Side-chain swaps in a nanobody designed against a phasin

The target is a phasin protein from Methylobacteriaceae, possibly a single domain of it. Its site is mostly helical, with leucines, methionines and alanines set among charged residues.

Target sequence: MSVETLRQQGADACRAYFAELGDDFTELTAAGRGDMVMMALTARAITSASEAVGIHDAANMQTFAEGFVKQANAEIQVLRGKLLITPTLNRCRTL

Starting nanobody, 113 residues: DVQLQASGGGSVQAGGSLRLSCVASQNLSDDTLSGWYRQVPGSQRERVALIFGGVTTYAGSVEGRFTISRDNAKNSIYLQMNNLKPEDSAVYYCRAVLRRSYWGQGTQVTVSS

Computed backbone of the complex, before any changes:
Amino acid sequence: MSVETLRQQGADACRAYFAELGDDFTELTAAGRGDMVMMALTARAITSASEAVGIHDAANMQTFAEGFVKQANAEIQVLRGKLLITPTLNRCRTL
Amino acid sequence: DVQLQASGGGSVQAGGSLRLSCVASQNLSDDTLSGWYRQVPGSQRERVALIFGGVTTYAGSVEGRFTISRDNAKNSIYLQMNNLKPEDSAVYYCRAVLRRSYWGQGTQVTVSS
């Protein structure tokens, strides 16, 4: 399996995870907590990699997890962009 | 492949407290998004509280009164509910999100005036 294919599988797993979370995830990123949420998503990426490719292939785990994390960053950037124009963010992020 | 068992519901008077528990059949960890939801018959299920990697969020109607927590050693998610109001009466469901969502069977909370 190519490195690019494996990285794409990580990104696809991330997209599926965000689709499962739906609007609930928007609430978690409210009030400027996106960086803390990204820390948890990075841990999730490692768990997802171990489930998909097993714990005995560190290179494949890292490649999958990198794809997951890159996608998670993209998803969070979109949510943070939306939250910046929403009044609920004024409490923490504008200070 | 994950089963959640919710408990701790009951009847209390307004102003009272209850603690809901949700025990998972597999290990929970900080990367497991977990939450409590509630539903009154005829209405959509409402998000009450979420916890993910130590980040918590609450519905506005319960903020300051309810506290979600997780004990990974006991594979359990809790909801401490204080200063309960009649409007809090509902069936409460726990949720854990791994590859997909798993839901508990629900526990009834009834708050009387």

Residues are numbered sequentially along each chain, not by an antibody scheme. Every structure and outcome here is a computed prediction about the interface, not a measurement. Each design is made from, and compared with, the best design so far, initially the starting nanobody.

Q: Would Arg99Asn + Arg100Tyr, both in CDR3, make a stronger or a weaker candidate for binding?

A: Much weaker, the model suggests. Arg99 forms a salt bridge with target Glu51, whereas neutral Asn only grazes target Arg44, and the binder shifts. Position 100 hardly reaches target Glu20 either way. The lost charge pair is a likely cause, though neither swap is tested alone.

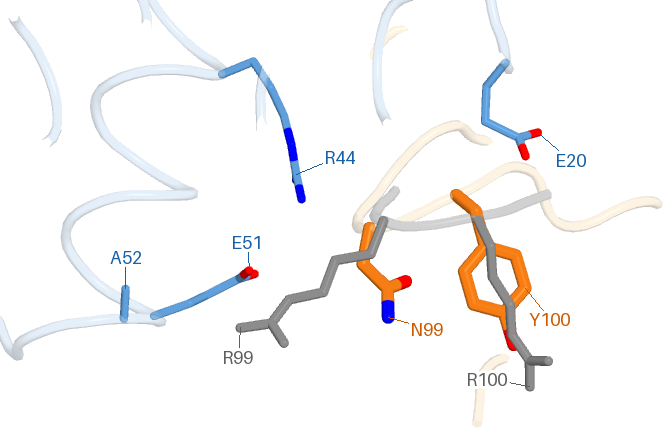
Arg99Asn + Arg100Tyr near target Glu20, Arg44 and Glu51, with old side chains gray, new ones orange and target residues blue. Here and below, any dashes link polar atoms that lie close in one sampled model; the description keeps to bonds found in a majority of the models.

Q: Could Asp31Met + Leu33Glu, in CDR1, give the binder a tighter hold?

A: No, a far looser hold is predicted, with no reliable docking. Asp31 hydrogen-bonds to target Thr47, and Leu33 rests against target Leu21, Phe25 and Leu28. Pushing a charge into that oily patch is probably costly, and Met may contribute too.

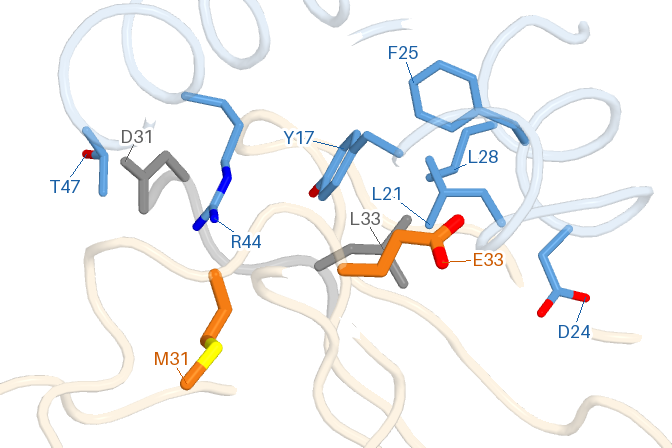
Asp31Met + Leu33Glu laid onto the earlier pose, near target Leu21, Phe25, Leu28 and Thr47.

Q: Would Thr56Leu, in CDR2, bind more weakly or more strongly?

A: Probably neither; the predictions are roughly equal. Neither side chain keeps a steady contact with the target, so the added hydrophobic surface seems to go unused.

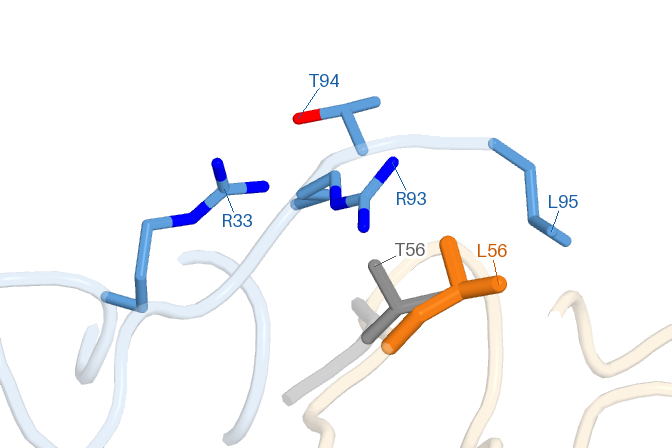
Thr56Leu with target Arg33 and Arg93.

Q: Does Asp31Phe + Leu98Ala, in CDR1 and CDR3, show enhanced affinity?

A: No, predicted affinity is greatly diminished, and the model cannot place the binder with confidence. Phe cannot reproduce Asp31's hydrogen bond to target Thr47. Leu98 bonds to target Arg44 through its backbone, which Ala retains, so position 31 is the more obvious suspect, but an unproven one.

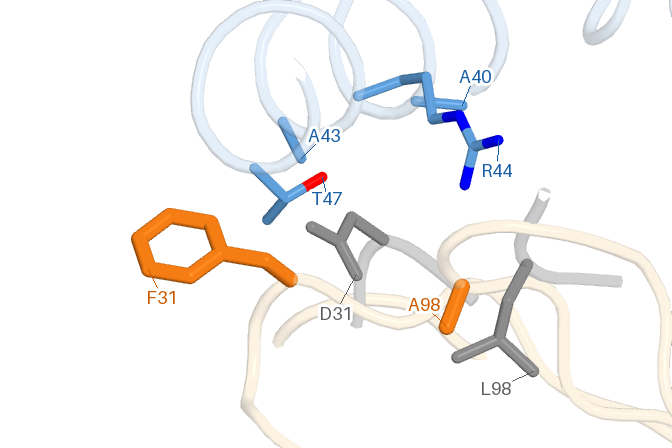
Asp31Phe + Leu98Ala near target Ala43, Arg44 and Thr47.

Q: Which bin suits Thr56Asn in CDR2: stronger binder, weaker binder or no change?

A: No change, as modelled. Asn56 picks up a backbone hydrogen bond to target Arg33, without evident benefit. This position appears tolerant of different side chains.

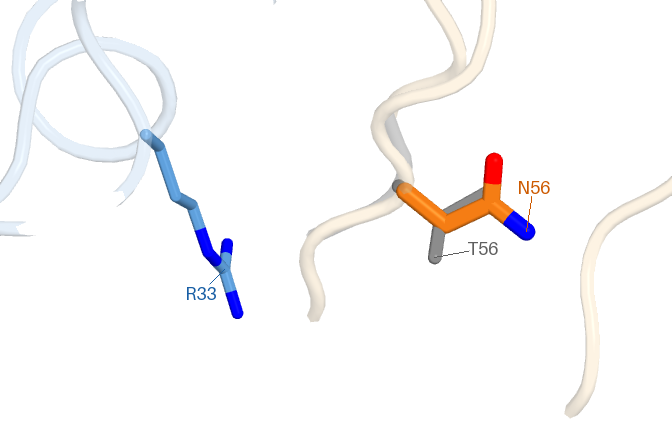
Thr56Asn beside target Arg33.

Q: Would Asp31Val + Arg99Leu be a stronger or a weaker candidate?

A: Far weaker, by prediction, and no dependable complex emerges. These hydrophobic residues can make neither CDR1's hydrogen bond to target Thr47 nor CDR3's salt bridge to target Glu51. Either loss could matter.

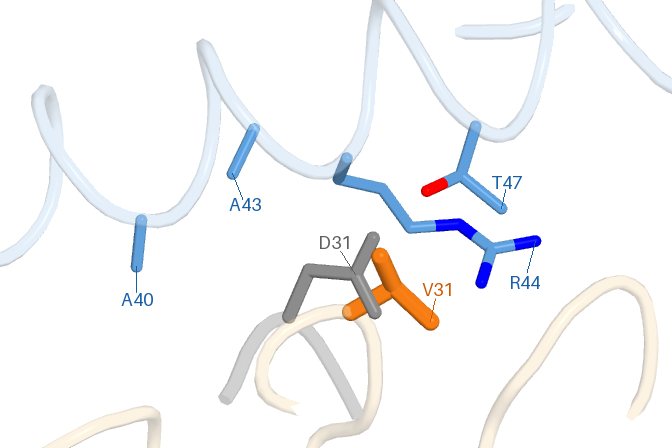
Asp31Val laid onto the earlier pose, near target Ala43, Arg44 and Thr47.

Q: Could Asp31Asn + Thr57Asp, in CDR1 and CDR2, tighten the hold?

A: Yes, a tighter hold is predicted. Thr57 lies against target Glu27 and Leu28; Asp keeps the Leu28 contact and forms salt bridges with target Arg33 and Arg93. Asn31 keeps only target Ala43. The binder shifts, bringing its Phe52 and Val55 against target Met39, while its Leu33 leaves target Phe25 and Leu28. The new charge pairs plausibly help, though the swaps' shares are unknown. Both carry forward.

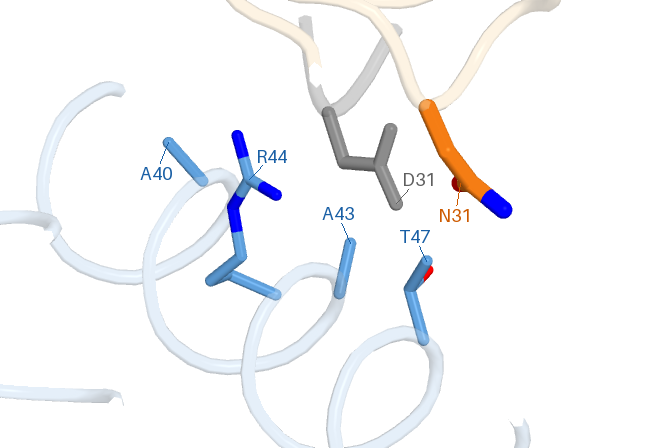
Asp31Asn near target Ala43, Arg44 and Thr47.

Q: Would Val97Leu, in CDR3, bind more weakly or more strongly than the best design so far?

A: More weakly, the computation indicates. Val97 nestles against target Tyr17 and Leu21, while the longer Leu trades Tyr17 for Phe25. The binder moves, and its framework Tyr37 and Arg47 lose their bonds to target Asp24. Extra bulk seems to unsettle the neighbouring polar contacts.

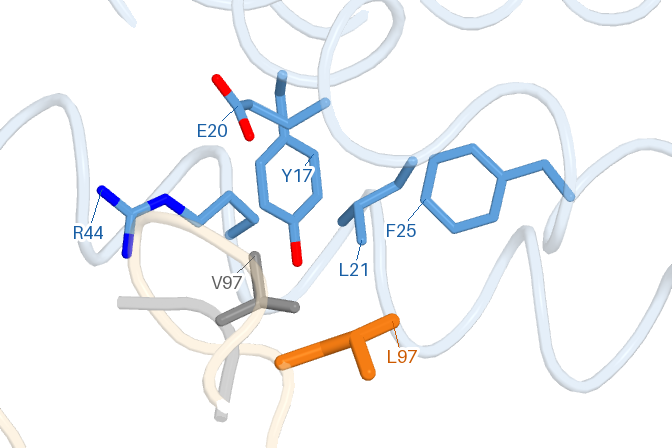
Val97Leu among target Tyr17, Leu21 and Phe25.

Q: Does Asp57Glu, in CDR2, enhance affinity?

A: No, modelled affinity is diminished. Glu retains the contact with target Leu28 and the salt bridge to target Arg33, but loses the bridge to target Arg93. The charge is unchanged, so the shorter acid probably positions it better.

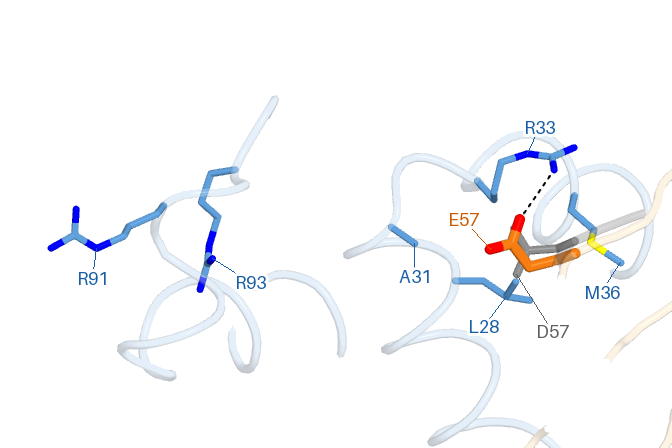
Asp57Glu with target Leu28, Arg33 and Arg93.

Q: Is Val55Trp, in CDR2, a stronger binder, a weaker binder or no change?

A: No change is expected. Like Val, Trp touches target Met36 and Met39, and it adds a hydrogen bond to target Asp35. There seems to be room for the ring, but little reward for it.

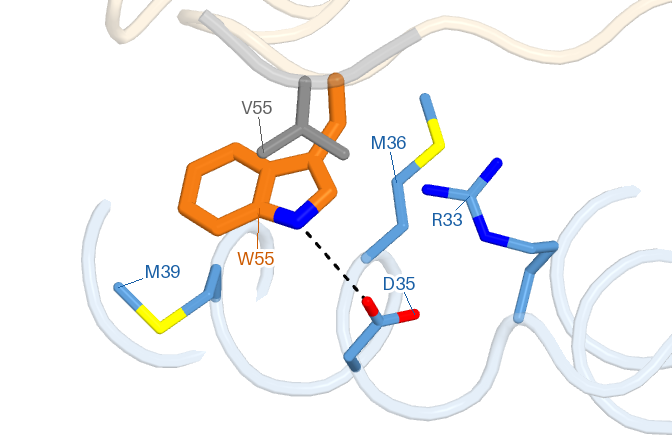
Val55Trp beside target Asp35, Met36 and Met39.

Q: Would Leu33Ala, in CDR1, make a stronger or a weaker candidate?

A: Much weaker in the prediction. Leu33 sits against target Leu21, whereas Ala only brushes Leu21 and Tyr17. Binder Leu50 also loses touch with target Leu28. Trimming the side chain likely leaves a gap in the hydrophobic centre.

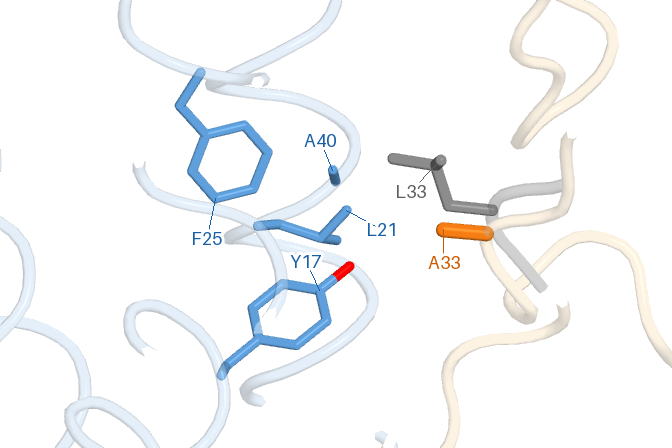
Leu33Ala near target Tyr17, Leu21 and Phe25.

Q: Could Arg95Gly, in CDR3, give a tighter hold?

A: No, the computed hold is far looser, with no trustworthy placement. Arg95 forms a salt bridge with target Asp24 and hydrogen-bonds to the backbone of target Glu20. Gly removes that side chain entirely and may also make the loop floppier.

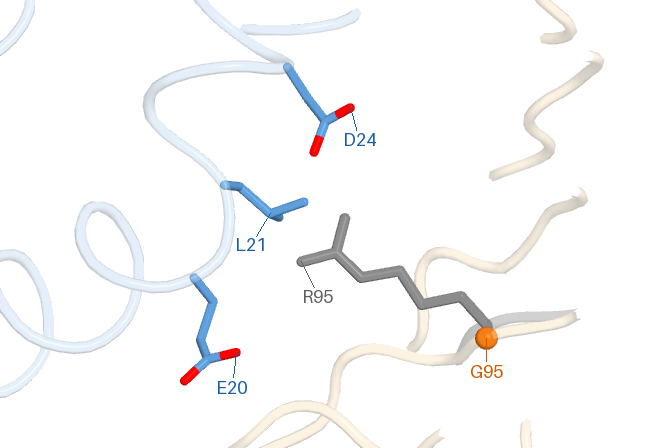
Arg95Gly laid onto the earlier pose, near target Glu20, Leu21 and Asp24.

Q: Would Phe52Tyr, in CDR2, bind more weakly or more strongly?

A: Far more weakly, according to the model. Tyr keeps Phe's contacts with target Met39, Ala40 and Ala43 and adds a hydrogen bond to the Met39 backbone, while binder Ser101 loses its backbone bond to target Glu20. The contacts hardly explain so large a drop; perhaps the hydroxyl crowds this nonpolar surface.

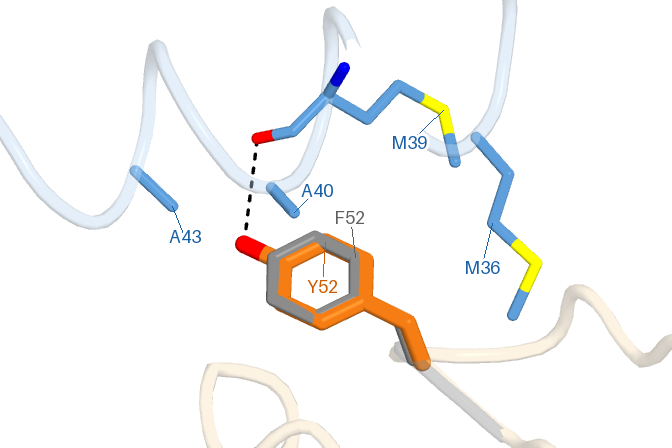
Phe52Tyr against target Met39, Ala40 and Ala43.

Q: Does Asp57Asn + Val97Leu, in CDR2 and CDR3, show enhanced affinity?

A: No, it is predicted to fall sharply. Neutral Asn gives up the salt bridges to target Arg33 and Arg93 and touches target Met36 instead. Leu97 again trades target Tyr17 for Phe25 as the binder shifts. The drop exceeds that of Val97Leu alone, suggesting that the charge at 57 matters.

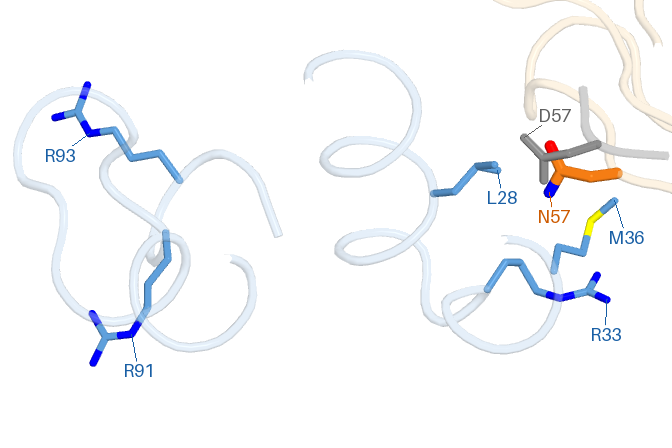
Asp57Asn near target Arg33, Met36 and Arg93.

Q: Where does Val55Asn, in CDR2, belong: stronger binder, weaker binder or no change?

A: Stronger binder, as computed. Asn touches target Met36 and Met39 just as Val does, and binder Asn31 gains contact with target Thr47. These contacts leave the gain largely unexplained, though a small polar group may suit a partly exposed spot. The swap carries forward.

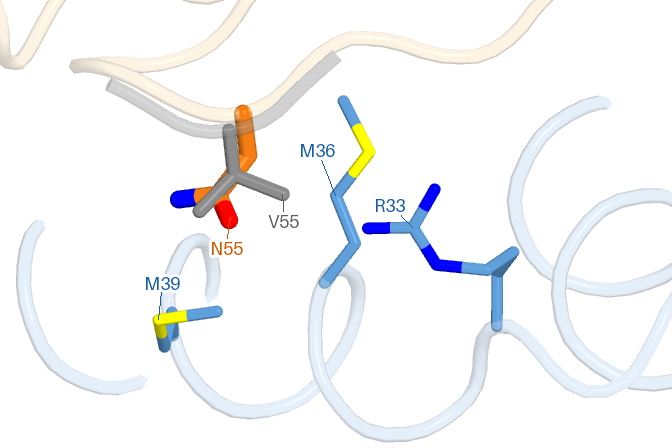
Val55Asn beside target Arg33, Met36 and Met39.

Q: Would Phe52Leu, in CDR2, be a stronger or a weaker candidate?

A: Stronger, the prediction suggests. Leu keeps target Met39 and Ala40 but no longer reaches Ala43. Binder Asn55 also loses target Met36, and binder Leu98 its backbone bond to target Arg44. Given the Tyr result, a smaller nonpolar side chain may simply fit this helix better. The swap joins the best design so far.

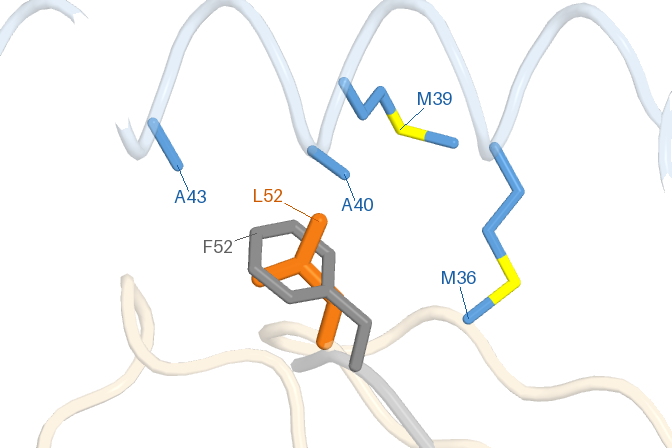
Phe52Leu against target Met39, Ala40 and Ala43.

Q: With Asn55 and Leu52 in place, could Asp57Asn + Val97Leu tighten the hold?

A: No, the modelled hold is much looser. Asn57 still touches target Arg33 but forms no salt bridge, and Leu97 keeps target Leu21 while losing Tyr17 and Glu20. Binder Leu33 parts from target Leu21, and binder Arg47 loses its bridge to target Asp24. The CDR2 changes evidently do not rescue this pair.

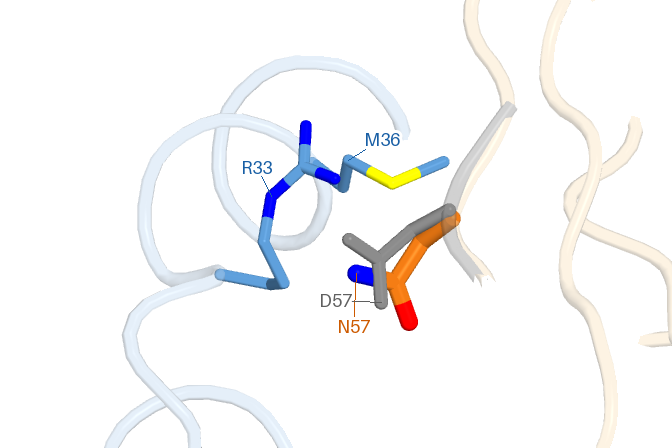
Asp57Asn near target Arg33 and Met36, with the old binder laid onto the new pose.

Q: Would Leu50Ile + Ser101Gly, in CDR2 and CDR3, bind more weakly or more strongly?

A: Much more weakly, the model expects. Ile keeps target Leu28 and adds Met36, but Gly loses Ser101's side-chain and backbone hydrogen bonds to target Glu20. Binder Tyr37 also loses its bond to target Asp24. The missing serine is a plausible cause, though Ile's different branching could contribute.

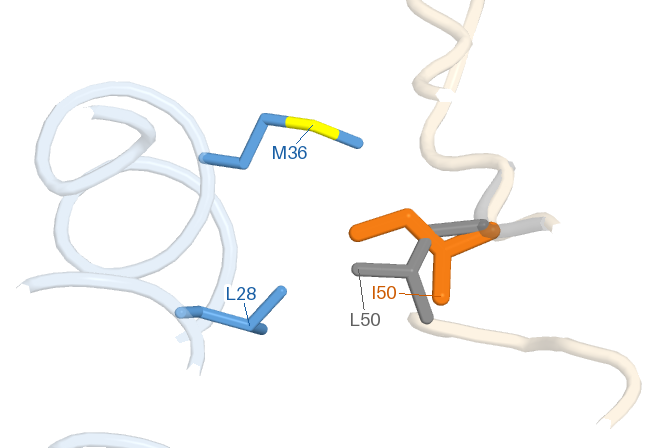
Leu50Ile near target Leu28 and Met36, with the old binder laid onto the new pose.

Q: Does Asn31Ile + Arg100Asn, in CDR1 and CDR3, enhance affinity?

A: No, predicted affinity is greatly diminished. Ile touches target Ala43 and Thr47 as Asn does, and position 100 stays only marginally in contact with target Glu20. The contacts offer no explanation; lost polarity at 31 or lost positive charge near the acidic helix could be responsible.

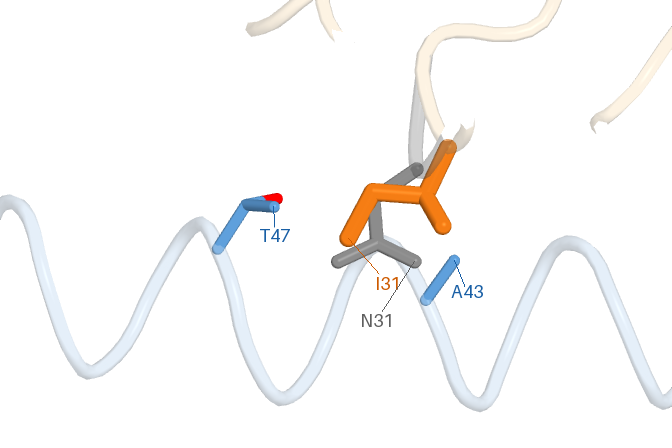
Asn31Ile beside target Ala43 and Thr47.

The best design overall carries Asp31Asn + Phe52Leu + Val55Asn + Thr57Asp. It is predicted to bind far better than the starting nanobody, with a confidently modelled interface.

Final sequence: DVQLQASGGGSVQAGGSLRLSCVASQNLSDNTLSGWYRQVPGSQRERVALILGGNTDYAGSVEGRFTISRDNAKNSIYLQMNNLKPEDSAVYYCRAVLRRSYWGQGTQVTVSS

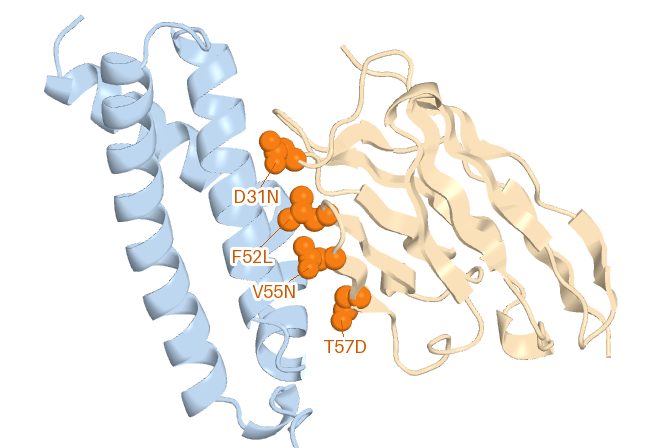
The final complex, with the target pale blue, the binder pale orange and side chains that differ from the start as orange spheres.

The predictions favor a binder that answers this target's charges. On the acidic side, binder Arg95 pairs with target Glu20 and Asp24, Arg47 with Asp24 and Glu27, and Arg99 with Glu51, while binder Tyr37 and Ser101 hydrogen-bond to target Asp24 and Glu20 respectively. Facing target Arg33, they favor a short acid, Asp, at binder position 57.

For the nonpolar surface, they favor modest aliphatic side chains: binder Leu33 on target Leu21, Val97 on Tyr17 and Leu21, Leu50 on Leu28, and Leu52 on Met39 and Ala40. Small polar Asn suits binder position 55 and appears to suit 31, while 56 is tolerant.

They disfavor shrinking Leu33, enlarging Val97, lengthening Asp57, placing Tyr at 52 and removing Arg95. Hydrophobic residues at 31, a charge at 33, and the loss of Asp57's charge, Arg99, Arg100 or Ser101 also look best avoided, although these appear only in paired swaps.